# Side-chain replacements in a minibinder against a DUF4412 protein

The target is a DUF4412 domain-containing protein from Chitinophaga.

Target sequence: MMKRVTCLLIFSLFFLHGYSQAPVVKQGTTLKYIFSLHGQTVPIEFSVLHLTDTLVLGWKIRGLAGGTYIMVPAALQHAVKMNFIQPSPDVAINLKDDETFMIISTDAFRKLEKEHAFVYDNTVYNLKEREGNMLHVTAKDETTEWWILNNPDFPLVCRIKGSPFGIDCSLNDVK

Starting binder sequence: PPLTEAEEAEIRAETALMTEDELLYEAFATSMRLAGGGLTPLERAQAYRYMDLVQEAIAKKRAEQ

Backbone model:
């Protein structure tokens, strides 16, 4: 009878070549979210207006003029707090050196990768599982869950569930 | 009480003039204000009541469509 062993080895090498981690987020990228805010569904678009050592996110709701959130290099590297600040149209909000918005710091992401846990907002988040391109984390002793993009260059918070202030959201599209 | 009857009536009058998109902005902004901390207990109660009135206005706006 014919031997077929050689064909299996060739197929194995093919799958290693095609692996993809996560979408690229760059200057000009638009992040389309649906927020659930105290029972109200709100579509919100964040635009990556500037991505150097500083991150500038523009926000808008369906075509209304919005404002910006500005994250400094120290925050992007070392932040330990997710700060939700009330936005105003045409206002630039400068977050503190230890604060981010919709992204975790590089240090937090490194701890998540290596230790399967990190601390944000004085809360321990544990890795529960990998879900496609996202890392599903759960807050210890709280109901909050985050889904973090598995992209070390842009560890975006793609989904929030069970937030203590009623801020839940999901990323629906990246353009 | 977090808001008086007169304050609630004023808010209802103001939100009735808003578009649905403006009301969705109010919901977003108020939710961020509640999440960001720094509110006194009274201010927090007032913000929650404001959210109720915004949601009431959204429901009315959608019913008119």
């Amino acid at each position: 009878m014919m031997k077929r062993v050689t064909c299996l080895l060739i197929f194995s090498l093919f799958f290693l070549h095609g692996y993809s981690q996560a979408p690229v987020v760059k200057q000009g990228t638009t992040l389309k979210y649906i927020f659930s805010l105290h029972g109200q569904t709100v579509p919100i678009e964040f635009s990556v207006l500037h991505l150097t050592d500083t991150l500038v996110l523009g926000w808008k709701i369906r075509g209304l003029a919005g404002g910006t959130y500005i994250m400094v290099p120290a925050a992007l590297q070392h932040a330990v707090k997710m700060n939700f600040i009330q936005p105003s149209p045409d206002v630039a909000i400068n977050l503190k050196d230890d604060e981010t918005f919709m992204i975790i710091s590089t240090d937090a992401f490194r701890k998540l990768e290596k230790e399967h846990a990190f601390v944000y907002d004085n809360t321990v988040y544990n890795l529960k599982e990998r879900e496609g391109n996202m890392l599903h984390v759960t807050a210890k002793d709280e109901t909050t869950e985050w889904w973090i993009l598995n992209n070390p260059d842009f560890p975006l918070v793609c989904r929030i569930k069970g937030s203590p202030f009623g801020i839940d959201c999901s990323l629906n599209d990246v353009k | 009480p977090p808001l008086t009857e007169a304050e609630e009536a004023e808010i209802r009058a103001e939100t009735a003039l808003m578009t649905e998109d403006e009301l969705l902005y109010e919901a977003f902004a108020t939710s961020m204000r509640l999440a960001g901390g720094g509110l006194t207990p009274l201010e927090r109660a007032q913000a929650y009541r404001y959210m109720d009135l915004v949601q009431e206005a959204i429901a009315k706006k959608r019913a008119e469509q």

All structures and outcomes here are computed rather than measured, with binding predicted from how a model scores the interface.

## 1. D21I

Replacement D21I ranks far lower than the starting design. On the binder's second helix, D21 forms a salt bridge with target R62 and lies against target L64. Isoleucine offers a nonpolar surface but cannot pair with arginine. The variant has no reliably predicted pose, so blaming the lost charge is an inference.

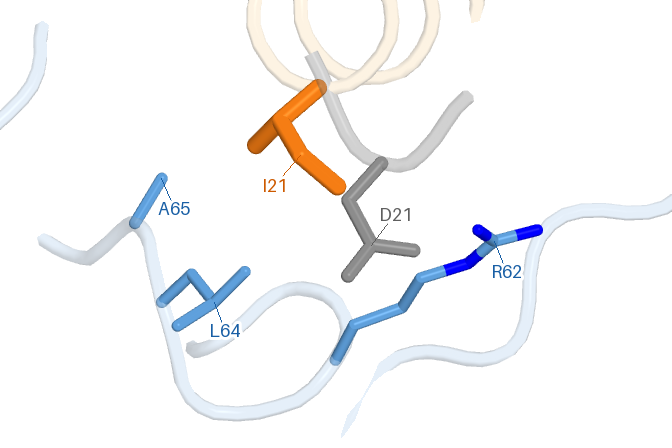
D21I beside target R62, L64 and A65, with the old side chain in gray, the new in orange and target residues in blue. The close-ups each come from a single predicted structure, whose polar contacts are dashed; the text counts only contacts that most of the models share.

## 2. M32E

By the score, M32E is greatly inferior to the start. Binder M32, further along helix 2, sits among target F84, Q86, P87 and I167. The model cannot place the variant with confidence, but a carboxylate would probably pay heavily for shedding water in such a largely nonpolar site.

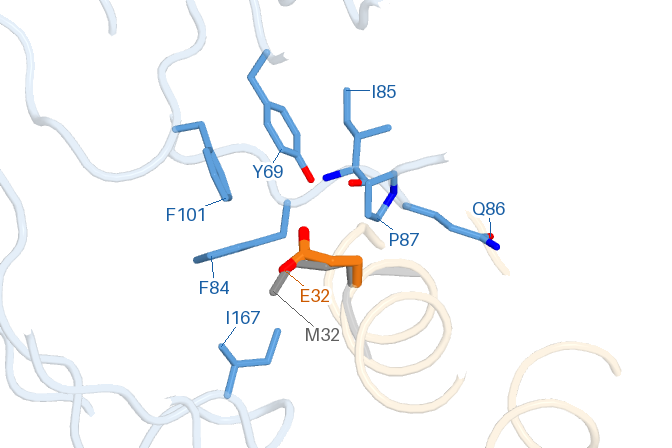
M32E laid onto the earlier design's pose, with target residues including F84, Q86, P87 and I167.

## 3. L24E

L24E is expected to hurt binding severely. In the starting design, this helix 2 leucine rests against Q40 and V42 on a target strand. No dependable complex is predicted with glutamate, whose charged end is presumably a poor substitute for a branched hydrocarbon next to valine.

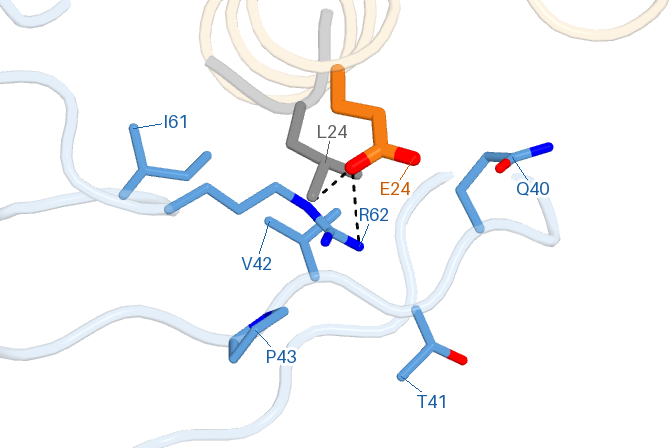
L24E near target Q40, V42, I61 and R62.

## 4. M32W

With M32W, the design falls far below the start in rank. Tryptophan preserves much of methionine's hydrophobic character, yet the binder's placement becomes uncertain. Taken with step 2, this suggests that the space by target F84 and I167 requires a side chain that is slim and flexible as well as nonpolar.

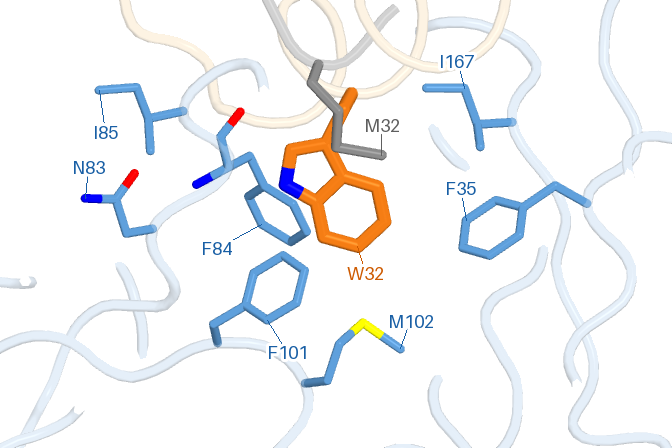
M32W among target F35, F84, F101 and I167.

## 5. Y25D

The Y25D variant is far inferior by the score. Binder Y25, on helix 2, contacts target W59, I61 and P89 and hydrogen bonds to the backbone of target P87. Aspartate lacks both the broad ring and the hydroxyl donor, so it probably fills neither role, although there is no trustworthy pose to confirm this.

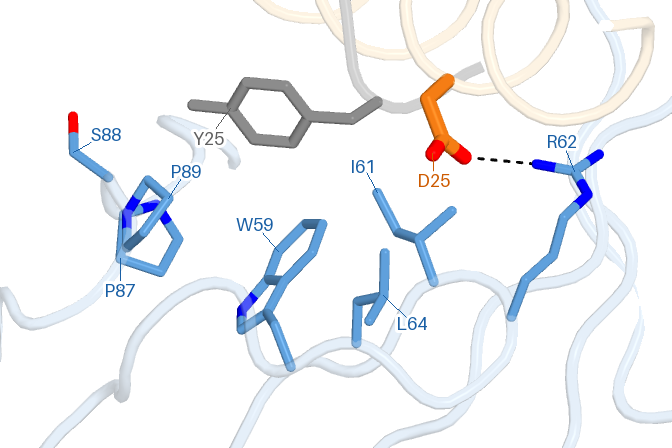
Y25D with target W59, I61, P87 and P89.

## 6. L24M

L24M ranks much lower than the start, and its bound geometry is unresolved. Unlike glutamate, methionine brings no charge to target Q40 and V42. Both replacements do remove leucine's branch, which suggests that shape matters here and that hydrophobicity alone is insufficient.

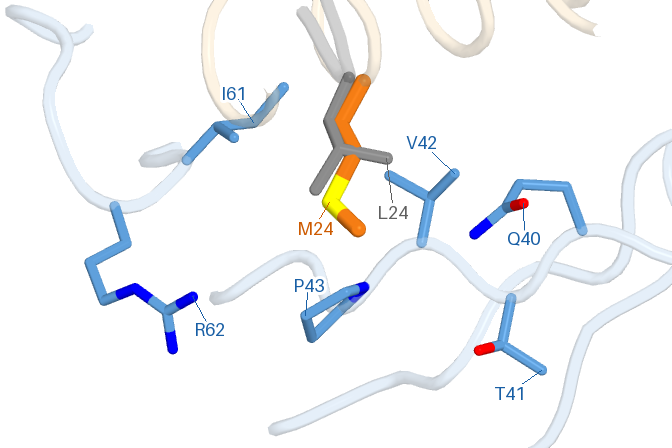
L24M alongside target Q40, T41 and V42.

## 7. A35V

A35V is expected to hurt, though less drastically than the preceding replacements. Near the end of binder helix 2, valine meets the same target residues as alanine: F84, F165 and I167. Binder A29 also gains a contact with target P87. The contacts do not explain the decline, but the extra bulk may crowd a closely fitted site.

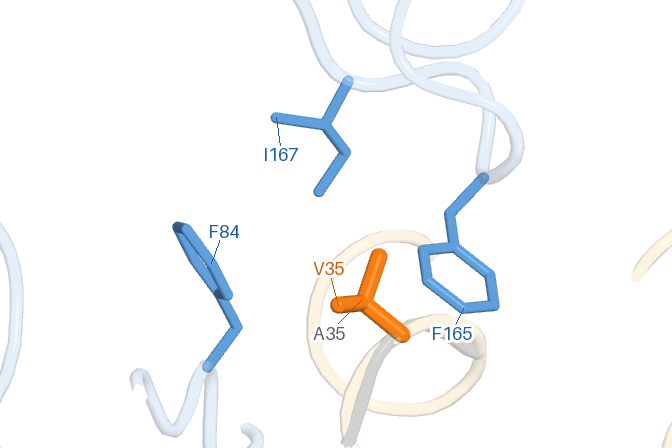
A35V with target F84, F165 and I167.

## 8. D21L

D21L proves greatly inferior to the start by the score and yields no convincing pose. Leucine suits a helix better than isoleucine does, so poor helix formation is unlikely to account for both results. Their shared inability to form a salt bridge with target R62 is the likelier cause.

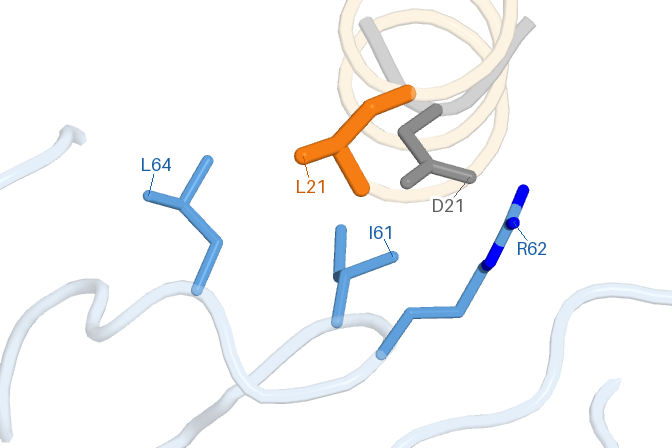
D21L next to target I61, R62 and L64.

## 9. D21T

D21T also ranks far lower, leaving the starting sequence as the best design so far. Threonine is small and polar, but the model again finds no secure placement. A neutral hydroxyl apparently cannot stand in for the carboxylate facing target R62.

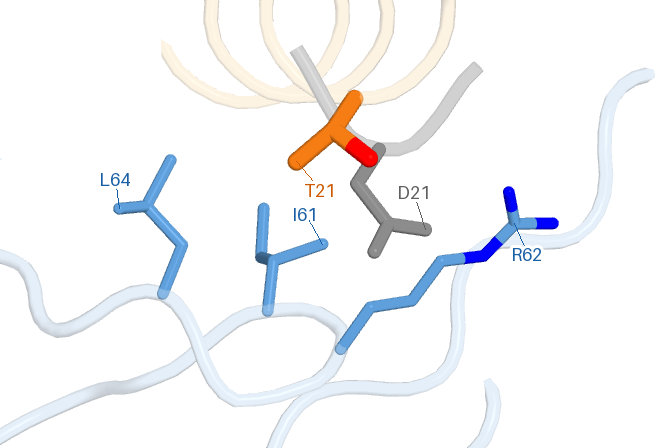
D21T near target I61, R62 and L64.

## 10. L34I

L34I is superior to the start by the score and is carried forward. Either side chain at this helix 2 position only grazes target H38 and F165, so direct contacts do not explain the gain. Neighboring binder R33 acquires a hydrogen bond to target Q86, perhaps because moving the branch closer to the backbone subtly adjusts the helix.

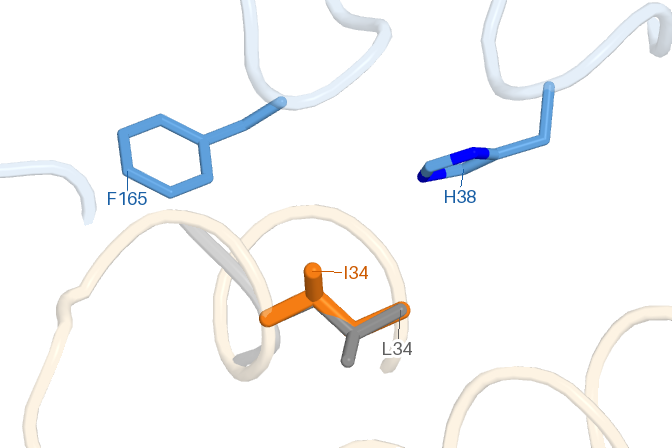
L34I beside target H38 and F165.

## 11. A35I

Added to the L34I design, A35I ranks lower and is not retained. Isoleucine keeps target F84 and I167 as neighbors but loses F165. Binder F28 trades target L37 for F35 and F46, while the contact with target I167 passes from binder M32 to S31. These shifts suggest that a larger residue at position 35 disturbs the seating of helix 2.

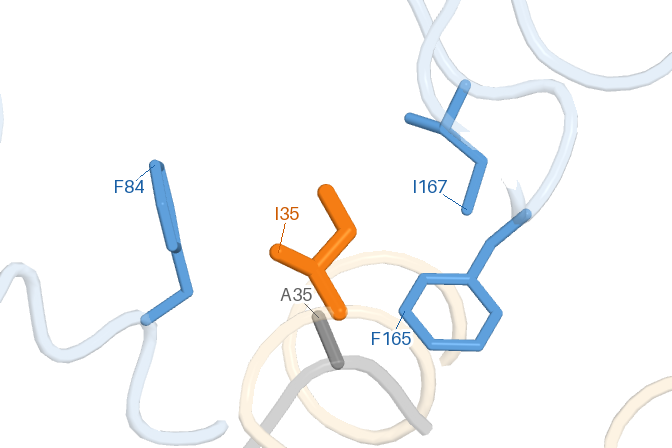
A35I among target F84, F165 and I167.

## 12. Q55N

Q55N is expected to help, making L34I/Q55N the best design so far. On binder helix 3, glutamine hydrogen bonds to the backbone of target H38 and leans against target Q40. Asparagine, one methylene shorter, preserves the first bond and forms another with Q40. The binder's own R62 also gains a hydrogen bond to target Q40. The shorter amide plausibly fits this polar patch better.

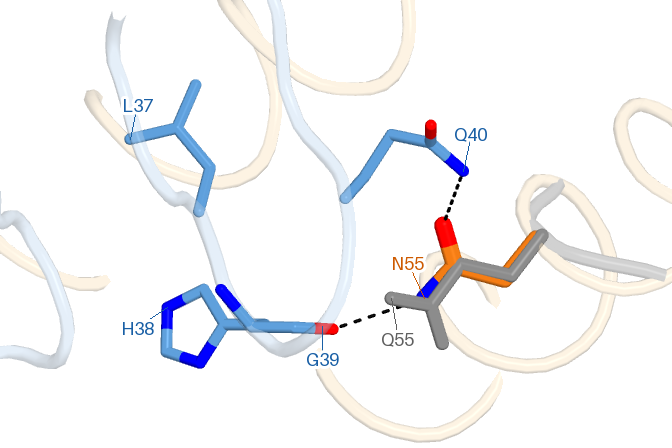
Q55N with target L37, H38, G39 and Q40.

## 13. A27I

A27I ranks higher than L34I/Q55N and joins those replacements. Alanine on helix 2 scarcely reaches target L37, Q40 and V42, whereas isoleucine makes firm contact with L37 and Q40, probably filling spare room at the interface. Nearby, binder D52 gains a hydrogen bond to target H38, and binder N55 settles against target Q40 as binder L24 loses touch with it.

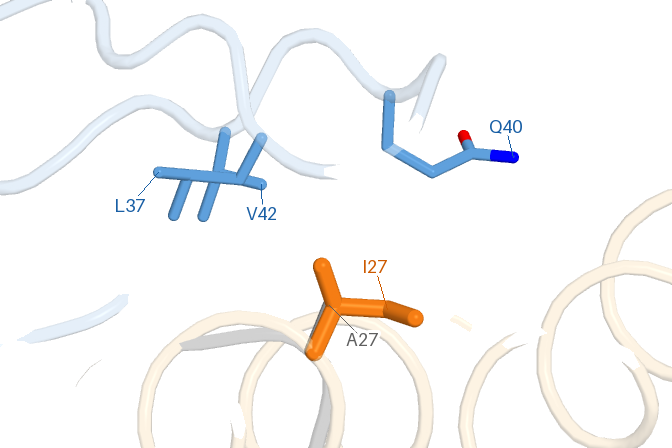
A27I alongside target L37, Q40 and V42.

## 14. D21E

D21E ranks about level with A27I/L34I/Q55N, so aspartate stays. Glutamate retains the salt bridge with target R62 and the contact with target L64. Binder E20 and E22 lose their respective interactions with those residues, while binder L24 regains target Q40. Set against the three neutral replacements, this result implies that negative charge matters more than exact length at position 21.

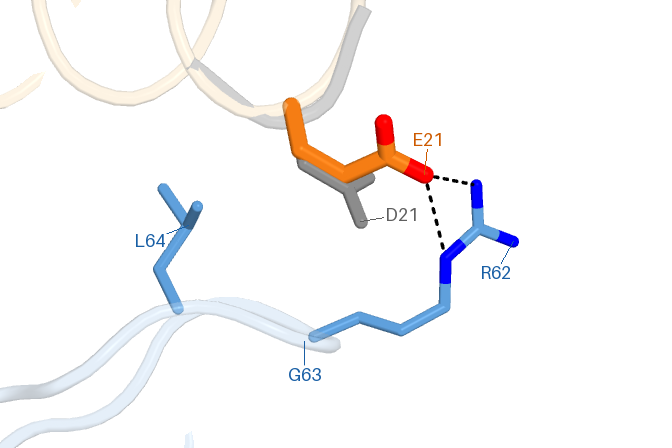
D21E next to target R62, G63 and L64.

## 15. A35M

By the score, A35M is inferior to the best design so far. Methionine still meets target F84, F165 and I167, and binder I34 gains contact with F165, but binder A29 loses target P87. Since flexible methionine fares worse than alanine, as the branched residues do, size is the likely common problem.

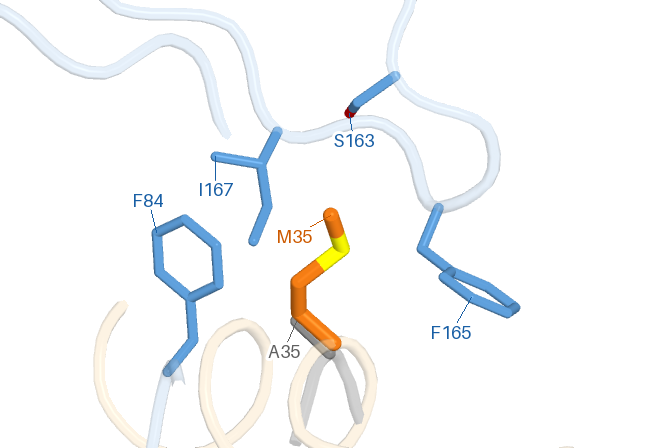
A35M with target F84, S163, F165 and I167.

## 16. R33K

R33K is expected to make little difference and is not adopted. Lysine on helix 2 remains against target Q86 but lacks arginine's hydrogen bond to it. That bond therefore seems dispensable, which cautions against crediting it with the gain in step 10.

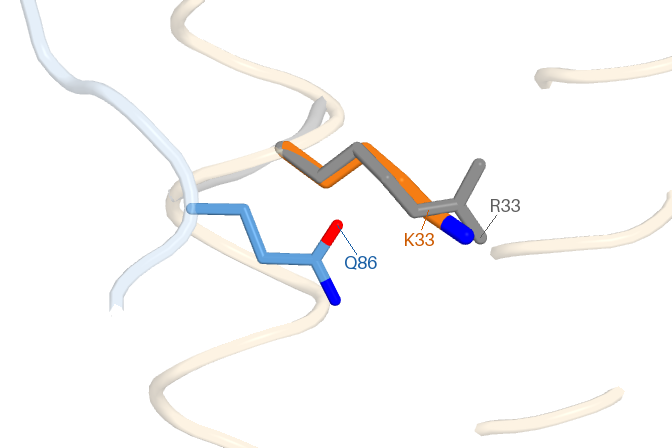
R33K beside target Q86.

## 17. F28I

F28I ranks far lower than the best design so far. From the middle of helix 2, phenylalanine spans target L37, I44, W59, I61 and P87. Isoleucine keeps L37 and I61 and adds V42, but no longer reaches I44, W59 or P87. Binder D21, L24 and A29 also lose packing contacts. This broad hydrophobic site appears to need the reach and flat face of the ring.

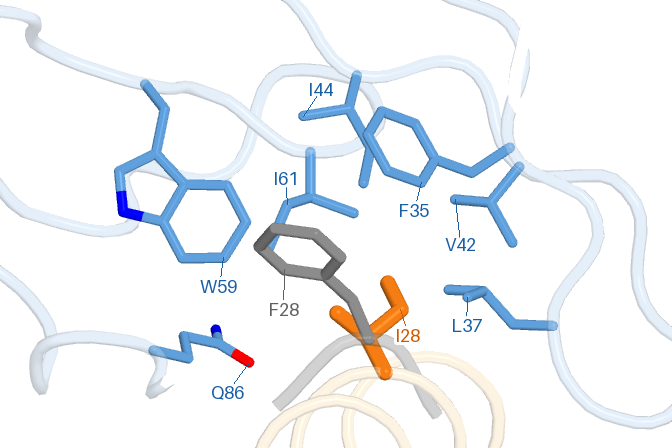
F28I among target L37, V42, I44, W59 and I61.

## 18. Y48R

Y48R leaves the ranking essentially unchanged, and tyrosine is kept. On helix 3, Y48 only brushes target H38 and F165. The arginine variant forms a hydrogen bond to H38 through its backbone, with no evident benefit. This peripheral side chain probably contributes little.

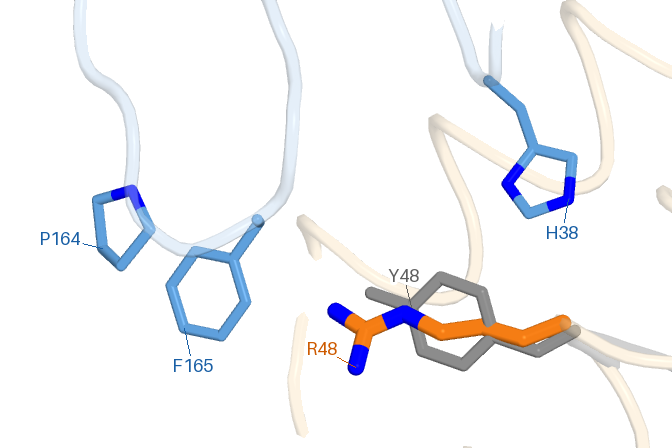
Y48R near target H38, P164 and F165.

## What the target wants from a binder

The best design overall is A27I/L34I/Q55N, which ranks far higher than the start and has a confidently predicted interface.

Final binder sequence: PPLTEAEEAEIRAETALMTEDELLYEIFATSMRIAGGGLTPLERAQAYRYMDLVNEAIAKKRAEQ

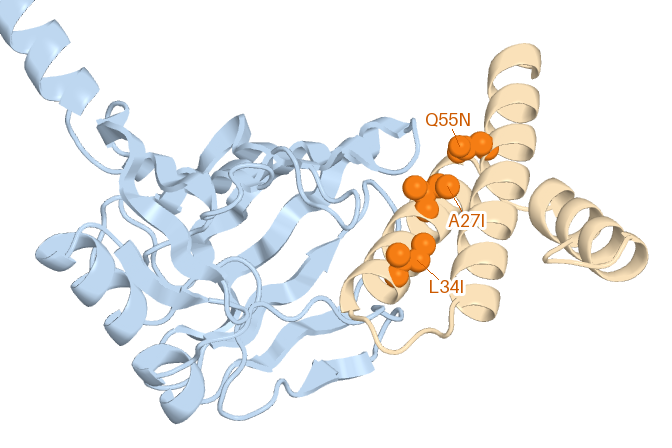
The final complex, with the target in pale blue, the binder in pale orange and side chains that differ from the start as orange spheres.

The predictions favor a closely shaped, mostly hydrophobic face on binder helix 2. Aromatic Y25 and F28 cover the region around target W59 and I61, L24 meets target V42, and slender M32 fits by target F84 and I167. Isoleucine is preferred at binder position 27, where it reaches target L37, and for less obvious reasons at 34. Position 35 does best as alanine.

Around this face, the predictions favor an acidic residue at binder position 21, opposite target R62, and the short amide of N55, bonded to target H38 and Q40. Lysine at binder position 33 and arginine at 48 are tolerated. The changes to avoid, all expected to weaken binding, are removing the charge at 21, placing acids at 24, 25 or 32, and enlarging 35. Even the hydrophobic replacements L24M, F28I and M32W rank far lower, so matching the shape of each site appears as important as matching its chemistry.